Varying a nanobody against a CdiI immunity protein

The surface our binder covers is a patchwork of loops and strands, where acidic side chains lie among aromatic rings. It belongs to a CdiI immunity protein domain-containing protein from Enterobacterales, and the binder is a nanobody of 124 residues. Nothing here comes from experiment: structures and binding effects alike are computational predictions.

Here is the target: MKTNYCILGNNYHIENVENIYDEISALDFNKTELEEVTRLDEDLFQLALNDGVVVDIGWYPSFEEGGEFIIQMIQNSDWDHPIIKISSGWDKNELIEKLNIVLEQLPFCLKS

Here is the starting nanobody: QVQLQESGGGLVQAGGSLRLSCTTSGRTDMIYALSWFRQAPGEEREFVGAIIVSSGETYYADSVKGRFTISRDNAKNTFYLQMNSLKTEDTAVYYCAALKLLRSPDSASWYSYWGQGTQVTVSS

A model of the two together, with the target as the first chain:
Amino acid sequence: MKTNYCILGNNYHIENVENIYDEISALDFNKTELEEVTRLDEDLFQLALNDGVVVDIGWYPSFEEGGEFIIQMIQNSDWDHPIIKISSGWDKNELIEKLNIVLEQLPFCLKS
Amino acid sequence: QVQLQESGGGLVQAGGSLRLSCTTSGRTDMIYALSWFRQAPGEEREFVGAIIVSSGETYYADSVKGRFTISRDNAKNTFYLQMNSLKTEDTAVYYCAALKLLRSPDSASWYSYWGQGTQVTVSS
């Protein structure tokens, strides 16, 4: 059972992962938003745990300069009432910090 | 990325049938759900139905349940909306859309990838 994940260049130990989708780690933050804009959709990252918890990241509004990453923690498919919803600008360090705030709420998640 | 193209729209009399097609291309291996939405003049886009790619499960808005059917042909990267027993209130521009990640398929706000739309007009 896989428990080690590399996300945005950082290693994490995460147990009980049902599925992970990671297109956000492939973004080039040395480029501008406009230079990466065709990759900035709402479907950048999703981590789904066996207990029904989901961590989701997308860029909003999709394909537009001046948008933002929105990081959400969802439980029991309740997309209307996220447990956590925070945003990040186009900055890799800010995005990592914001993601870590959310991941720290998961049971059995340790940053290496 | 994902590209979508609708076809098959047109004029049909009430009570008639029409089949819409949506051809997908690009990074289609990443798609979780394929959906149809429609928009009448002056209204917001309305969910019509969806198919979950991995399971083949289908979901429909109450207003079309029993009249519309979604199916998929994986070999052609095409999915369909079969519309039967059409009513004048079904008149709209129909859009296909793709959702890459597990979210509620009935909300247009989660979709980044849209076709250009095809007009369906149901005459009385």

Numbering runs sequentially along each chain, without an antibody scheme. At the start, the binder's Gln1, Arg27 and Met30 meet the target's Thr38, Glu23 and Tyr21, respectively. Most other contacts come from CDR3, the third binding loop, which covers the target's Asp41, Glu42 and Asp43 and reaches Tyr21, Phe63 and Trp79. Each trial makes one substitution in the best design so far, which we call the incumbent.

We begin in CDR3 with S112K, which is predicted to bind far worse than the incumbent. The binder's Ser112 hydrogen-bonds to the backbone of target Glu42 and rests against Phe63. With lysine, no reliable binding pose emerges. A positive charge looks attractive near these acids, but there may be too little room for so long a side chain.

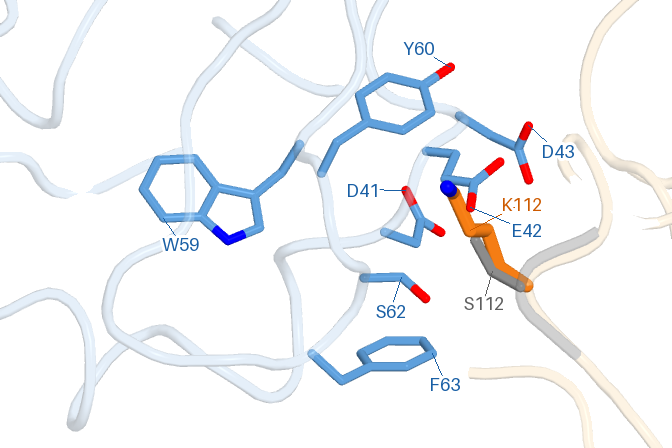
S112K is overlaid on the earlier pose near target Glu42 and Phe63, with the old side chain gray, the new one orange and target residues blue. Throughout, dashed lines are the polar contacts of just the one model drawn; the discussion ignores those that don't recur across predictions.

L99F is likely a large setback for predicted binding. The binder's Leu99, also in CDR3, only grazes target Asp43, yet phenylalanine leaves the complex uncertain. That faint contact explains little; perhaps the ring disturbs the loop's shape.

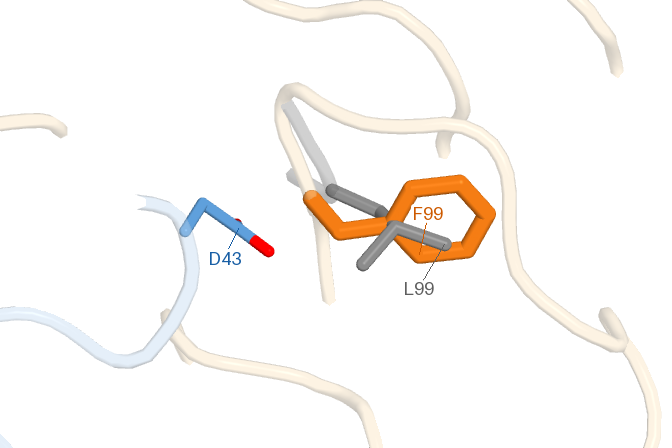
L99F is shown beside target Asp43.

Swapped into the incumbent, S112R severely impairs modelled binding. We give up serine's contacts with target Glu42 and Phe63 and get no convincing arrangement in return. Arginine, like lysine, is long and charged, so the same crowding may apply.

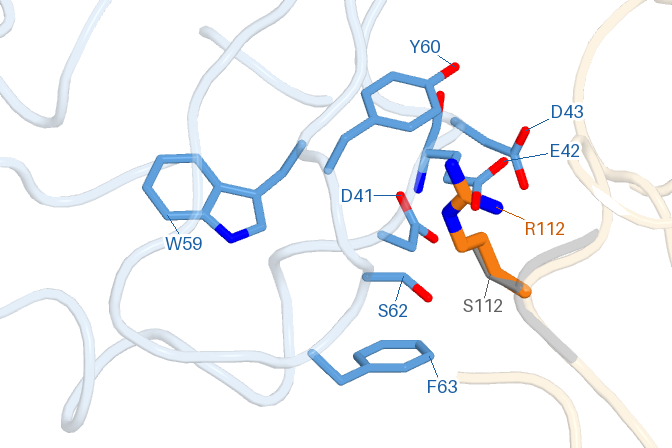
S112R is overlaid on the earlier pose near target Asp41, Glu42 and Phe63.

When you put R103K into CDR3, predicted affinity rises, and this variant becomes the incumbent. The binder's Arg103 forms salt bridges with target Asp43 and Asp56, hydrogen-bonds to the Glu42 backbone and lies against Trp79. Lysine keeps all of that and adds a hydrogen bond to target Tyr60. Its compact charged tip plausibly fits among these partners better than arginine's broad, flat one.

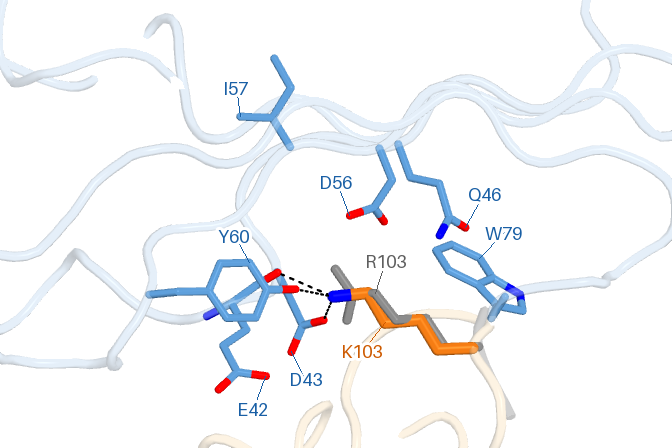
R103K is shown among target Glu42, Asp43, Asp56, Tyr60 and Trp79.

Taken alone, K103Y is expected to bind far less tightly than the incumbent. The new variant has no dependable pose. Tyrosine is bulky and neutral, so it cannot replace lysine's salt bridges to target Asp43 and Asp56, which is a likely cause.

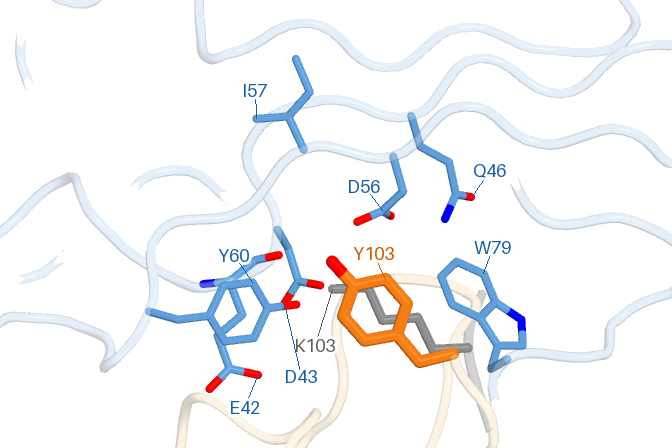
K103Y is overlaid on the earlier pose near target Asp43, Asp56 and Trp79.

Relative to the incumbent, M30R in CDR1 is predicted to bind worse. The binder's Met30 leans on target Tyr21; arginine keeps that contact and adds a salt bridge to target Glu23. The contacts therefore don't explain the loss, though a salt bridge need not repay the cost of pulling water away from its charges.

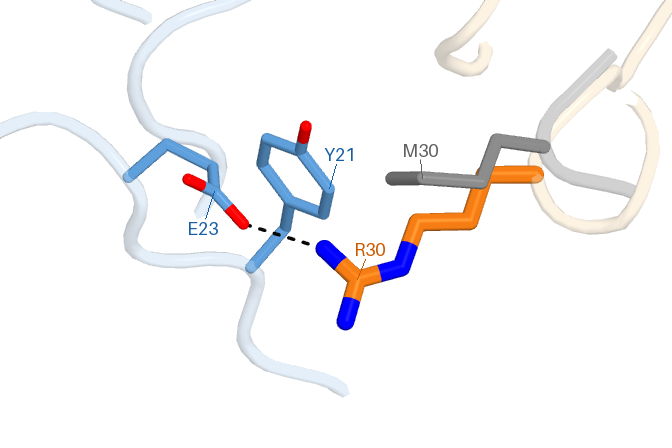
M30R is shown with target Tyr21 and Glu23.

Back in CDR3, S112D is likely a major setback in the model. In the incumbent, Ser112 nestles against target Asp41 and Phe63 and still bonds to the Glu42 backbone. With aspartate, the binder cannot be placed with confidence. This side chain is short, but the neighboring acids may repel its charge.

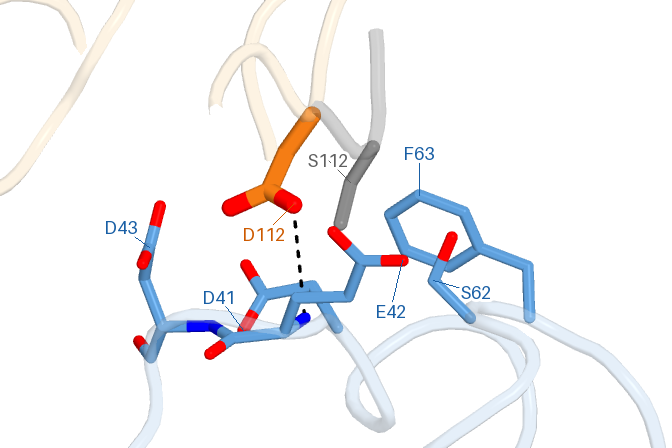
S112D is shown near target Asp41, Glu42, Asp43 and Phe63.

Swapped in next door, Y111W sharply weakens computed binding. The binder's Tyr111 makes only glancing contact with target Glu42, and the tryptophan variant yields no trustworthy pose. The contacts offer little explanation, but another aromatic ring is evidently no guarantee of an equivalent fit.

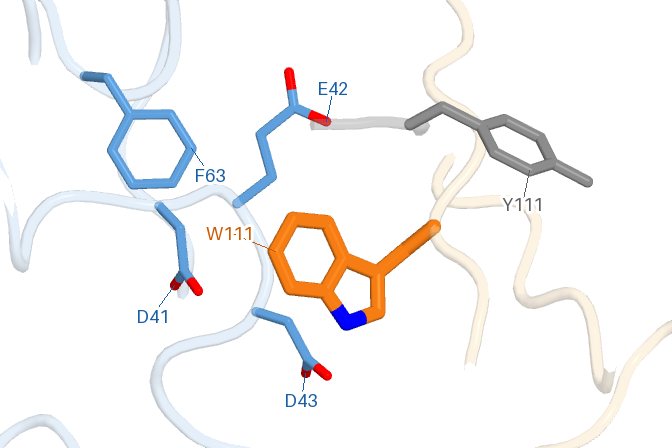
Y111W is shown near target Asp41, Glu42 and Phe63.

When you put K103P into the binder, predicted affinity falls steeply, and the docking becomes uncertain. Proline has neither lysine's reach nor its charge to offer target Asp43 and Asp56. It also lacks a backbone amide hydrogen and may bend CDR3 unfavorably here.

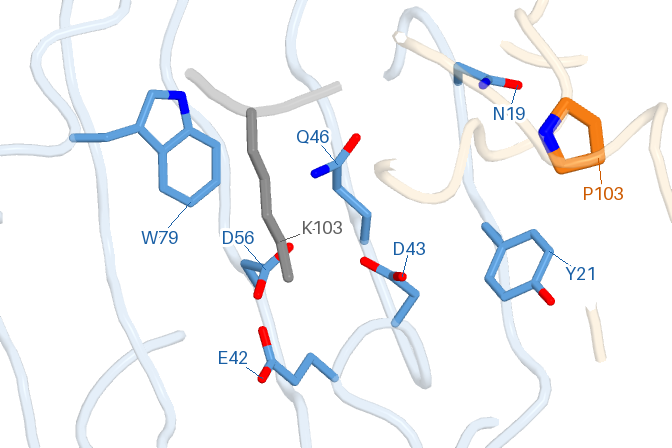
K103P is overlaid on the earlier pose near target Asp43, Asp56 and Trp79.

On its own, K103H is expected to bind much less tightly than the incumbent. Again, lysine's network gives way to an unresolved complex. Histidine is shorter and mostly uncharged at neutral pH, which suggests that target Asp43 and Asp56 call for a full positive charge on a long stalk.

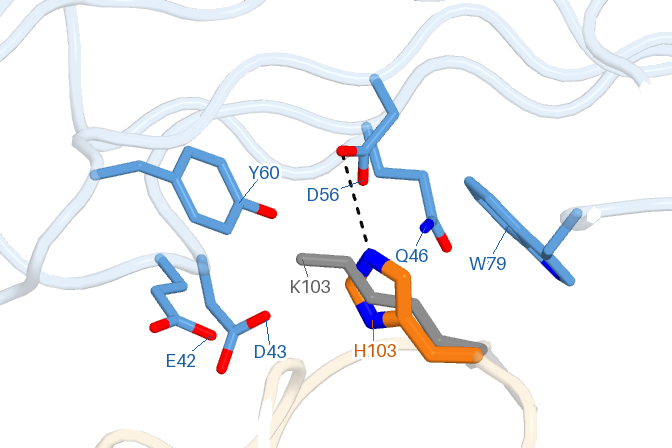
K103H is shown among target Asp43, Asp56, Tyr60 and Trp79.

Relative to the incumbent, L102E is predicted to bind better, and we carry it forward alongside R103K. This CDR3 residue hydrogen-bonds to target Gln46 through its own backbone, both before and after the substitution. The gain has no new contact to explain it. Possibly the side chain meets water, which would suit glutamate better than leucine.

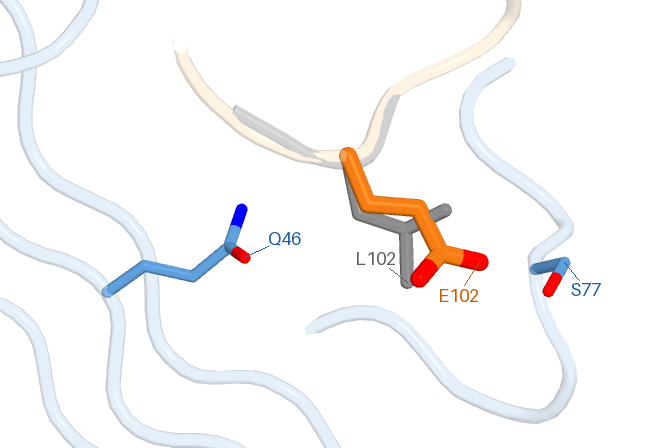
L102E is shown with target Gln46 and Ser77.

S112D, now tried with Glu102 present, is likely a setback for predicted binding, though a less severe one than before. This time we have a pose to inspect. Aspartate keeps serine's contacts, presses against target Glu42 and hydrogen-bonds to Ser62, while the binder's Lys100 gains a bond to the backbone of target Asp43. But the new negative charge sits close to target Asp41, Glu42 and Asp43, and repulsion probably outweighs those additions.

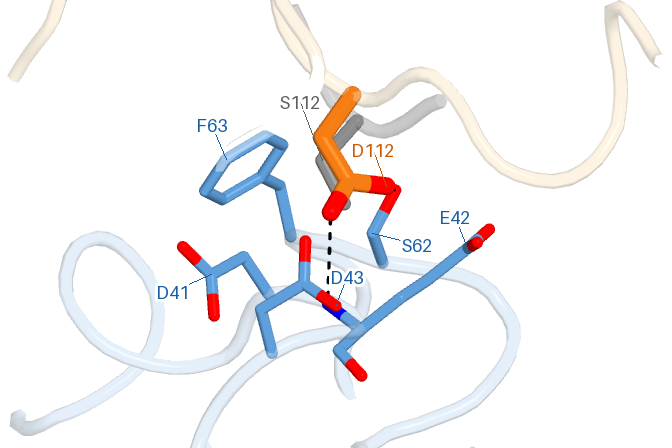
S112D is shown with target Asp41, Glu42, Asp43, Ser62 and Phe63.

Swapped into the incumbent, Y111K greatly impairs modelled binding. Where tyrosine brushes target Glu42, lysine leaves us without a credible complex, despite its complementary charge. Since tryptophan also fares badly, the binder's Tyr111 may help hold CDR3 in shape.

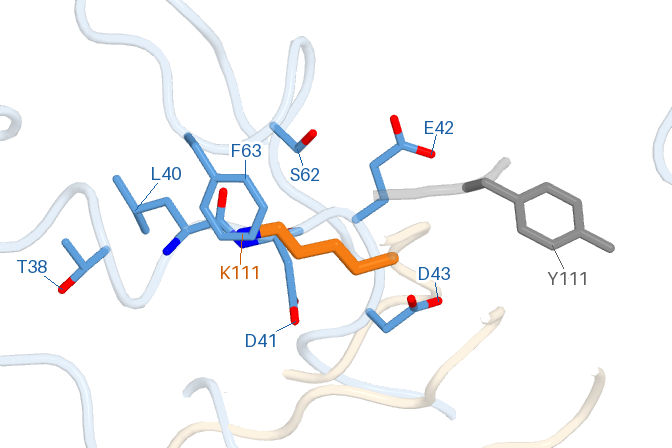
Y111K is overlaid on the earlier pose near target Asp41, Glu42 and Phe63.

When you put S109E into CDR3, predicted affinity rises, so this substitution joins the incumbent. Serine and glutamate alike only skim target Glu42 and Tyr60. Direct contacts don't account for the improvement, and an effect on the loop or its hydration remains a guess.

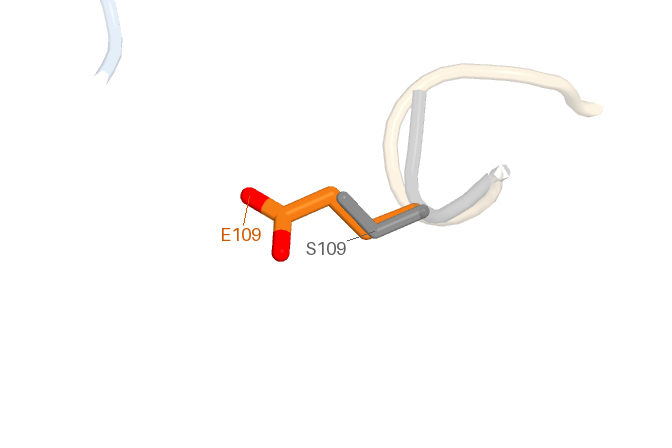
S109E is shown with no target residue close enough to be drawn.

Taken alone, L101M is expected to bind far less tightly than the incumbent. The binder's Leu101, in CDR3, sits against target Tyr21, Asp43 and Gln46. Methionine keeps those neighbors and also reaches Phe45, so no lost contact explains the drop. Branched leucine may simply fill the space better than a more flexible chain.

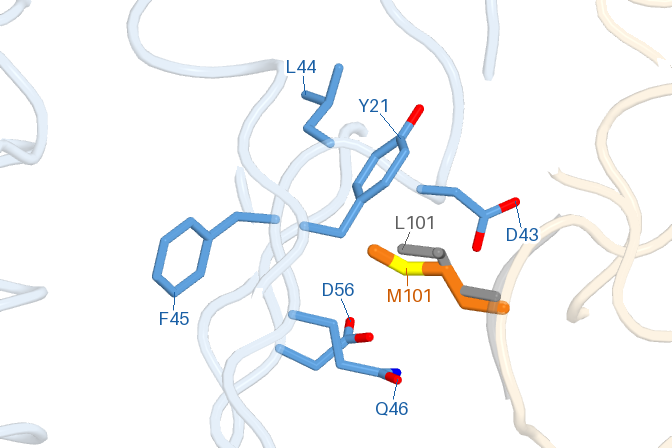
L101M is shown among target Tyr21, Asp43, Phe45 and Gln46.

Relative to the incumbent, S104P is predicted to bind better, and we keep it. The binder's Ser104 scarcely reaches target Ser77 and Trp79, whereas proline settles against Trp79. Proline rings pair well with aromatic faces, and the restricted backbone may also steady CDR3 beside Lys103.

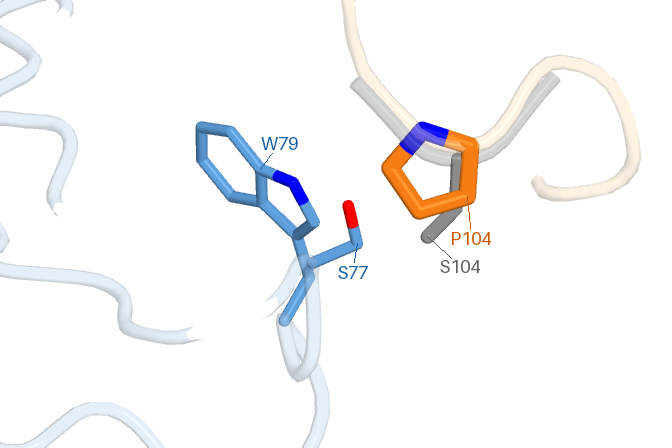
S104P is shown with target Ser77 and Trp79.

The best design overall thus carries L102E, R103K, S104P and S109E. It has a confidently modelled interface and is predicted to bind far better than the start.

Here is its sequence: QVQLQESGGGLVQAGGSLRLSCTTSGRTDMIYALSWFRQAPGEEREFVGAIIVSSGETYYADSVKGRFTISRDNAKNTFYLQMNSLKTEDTAVYYCAALKLEKPPDSAEWYSYWGQGTQVTVSS

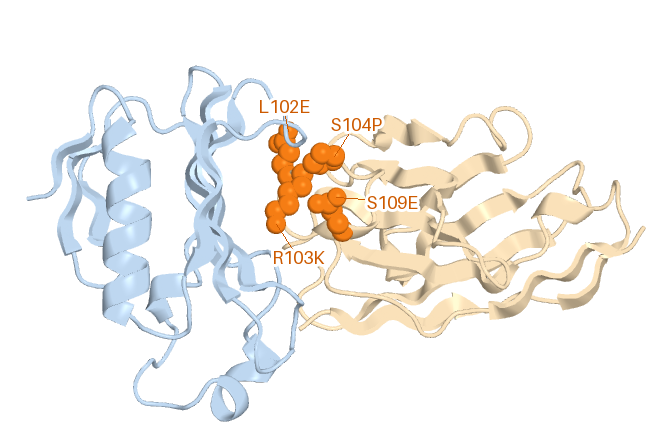
The whole final complex shows the target in pale blue and the binder in pale orange, with orange spheres for the side chains changed by L102E, R103K, S104P and S109E.

So what does this target want from a binder? The predictions favor an interface carried by CDR3, with lysine at position 103 reaching target Asp43, Asp56 and Tyr60. Around it they favor leucine at 101, against target Tyr21, and proline at 104, against target Trp79. Position 112 does best as a small, neutral serine bonded to the target backbone. Glutamate is preferred at 102 and 109, for reasons the contacts leave open.

The binder's Lys100 and Tyr113 also engage target Asp41, and its Trp110 lies against target Tyr60 and Trp79, although no trial tests alternatives there. In CDR1, methionine is preferred to arginine at position 30.

The predictions disfavor losing the positive charge at binder position 103, adding either charge at 112, and the replacements tried for Leu99 and Tyr111, however lightly those residues touch the target. On this acidic surface, a positive charge seems to help only where it fits, and extra contacts alone do not ensure better predicted binding.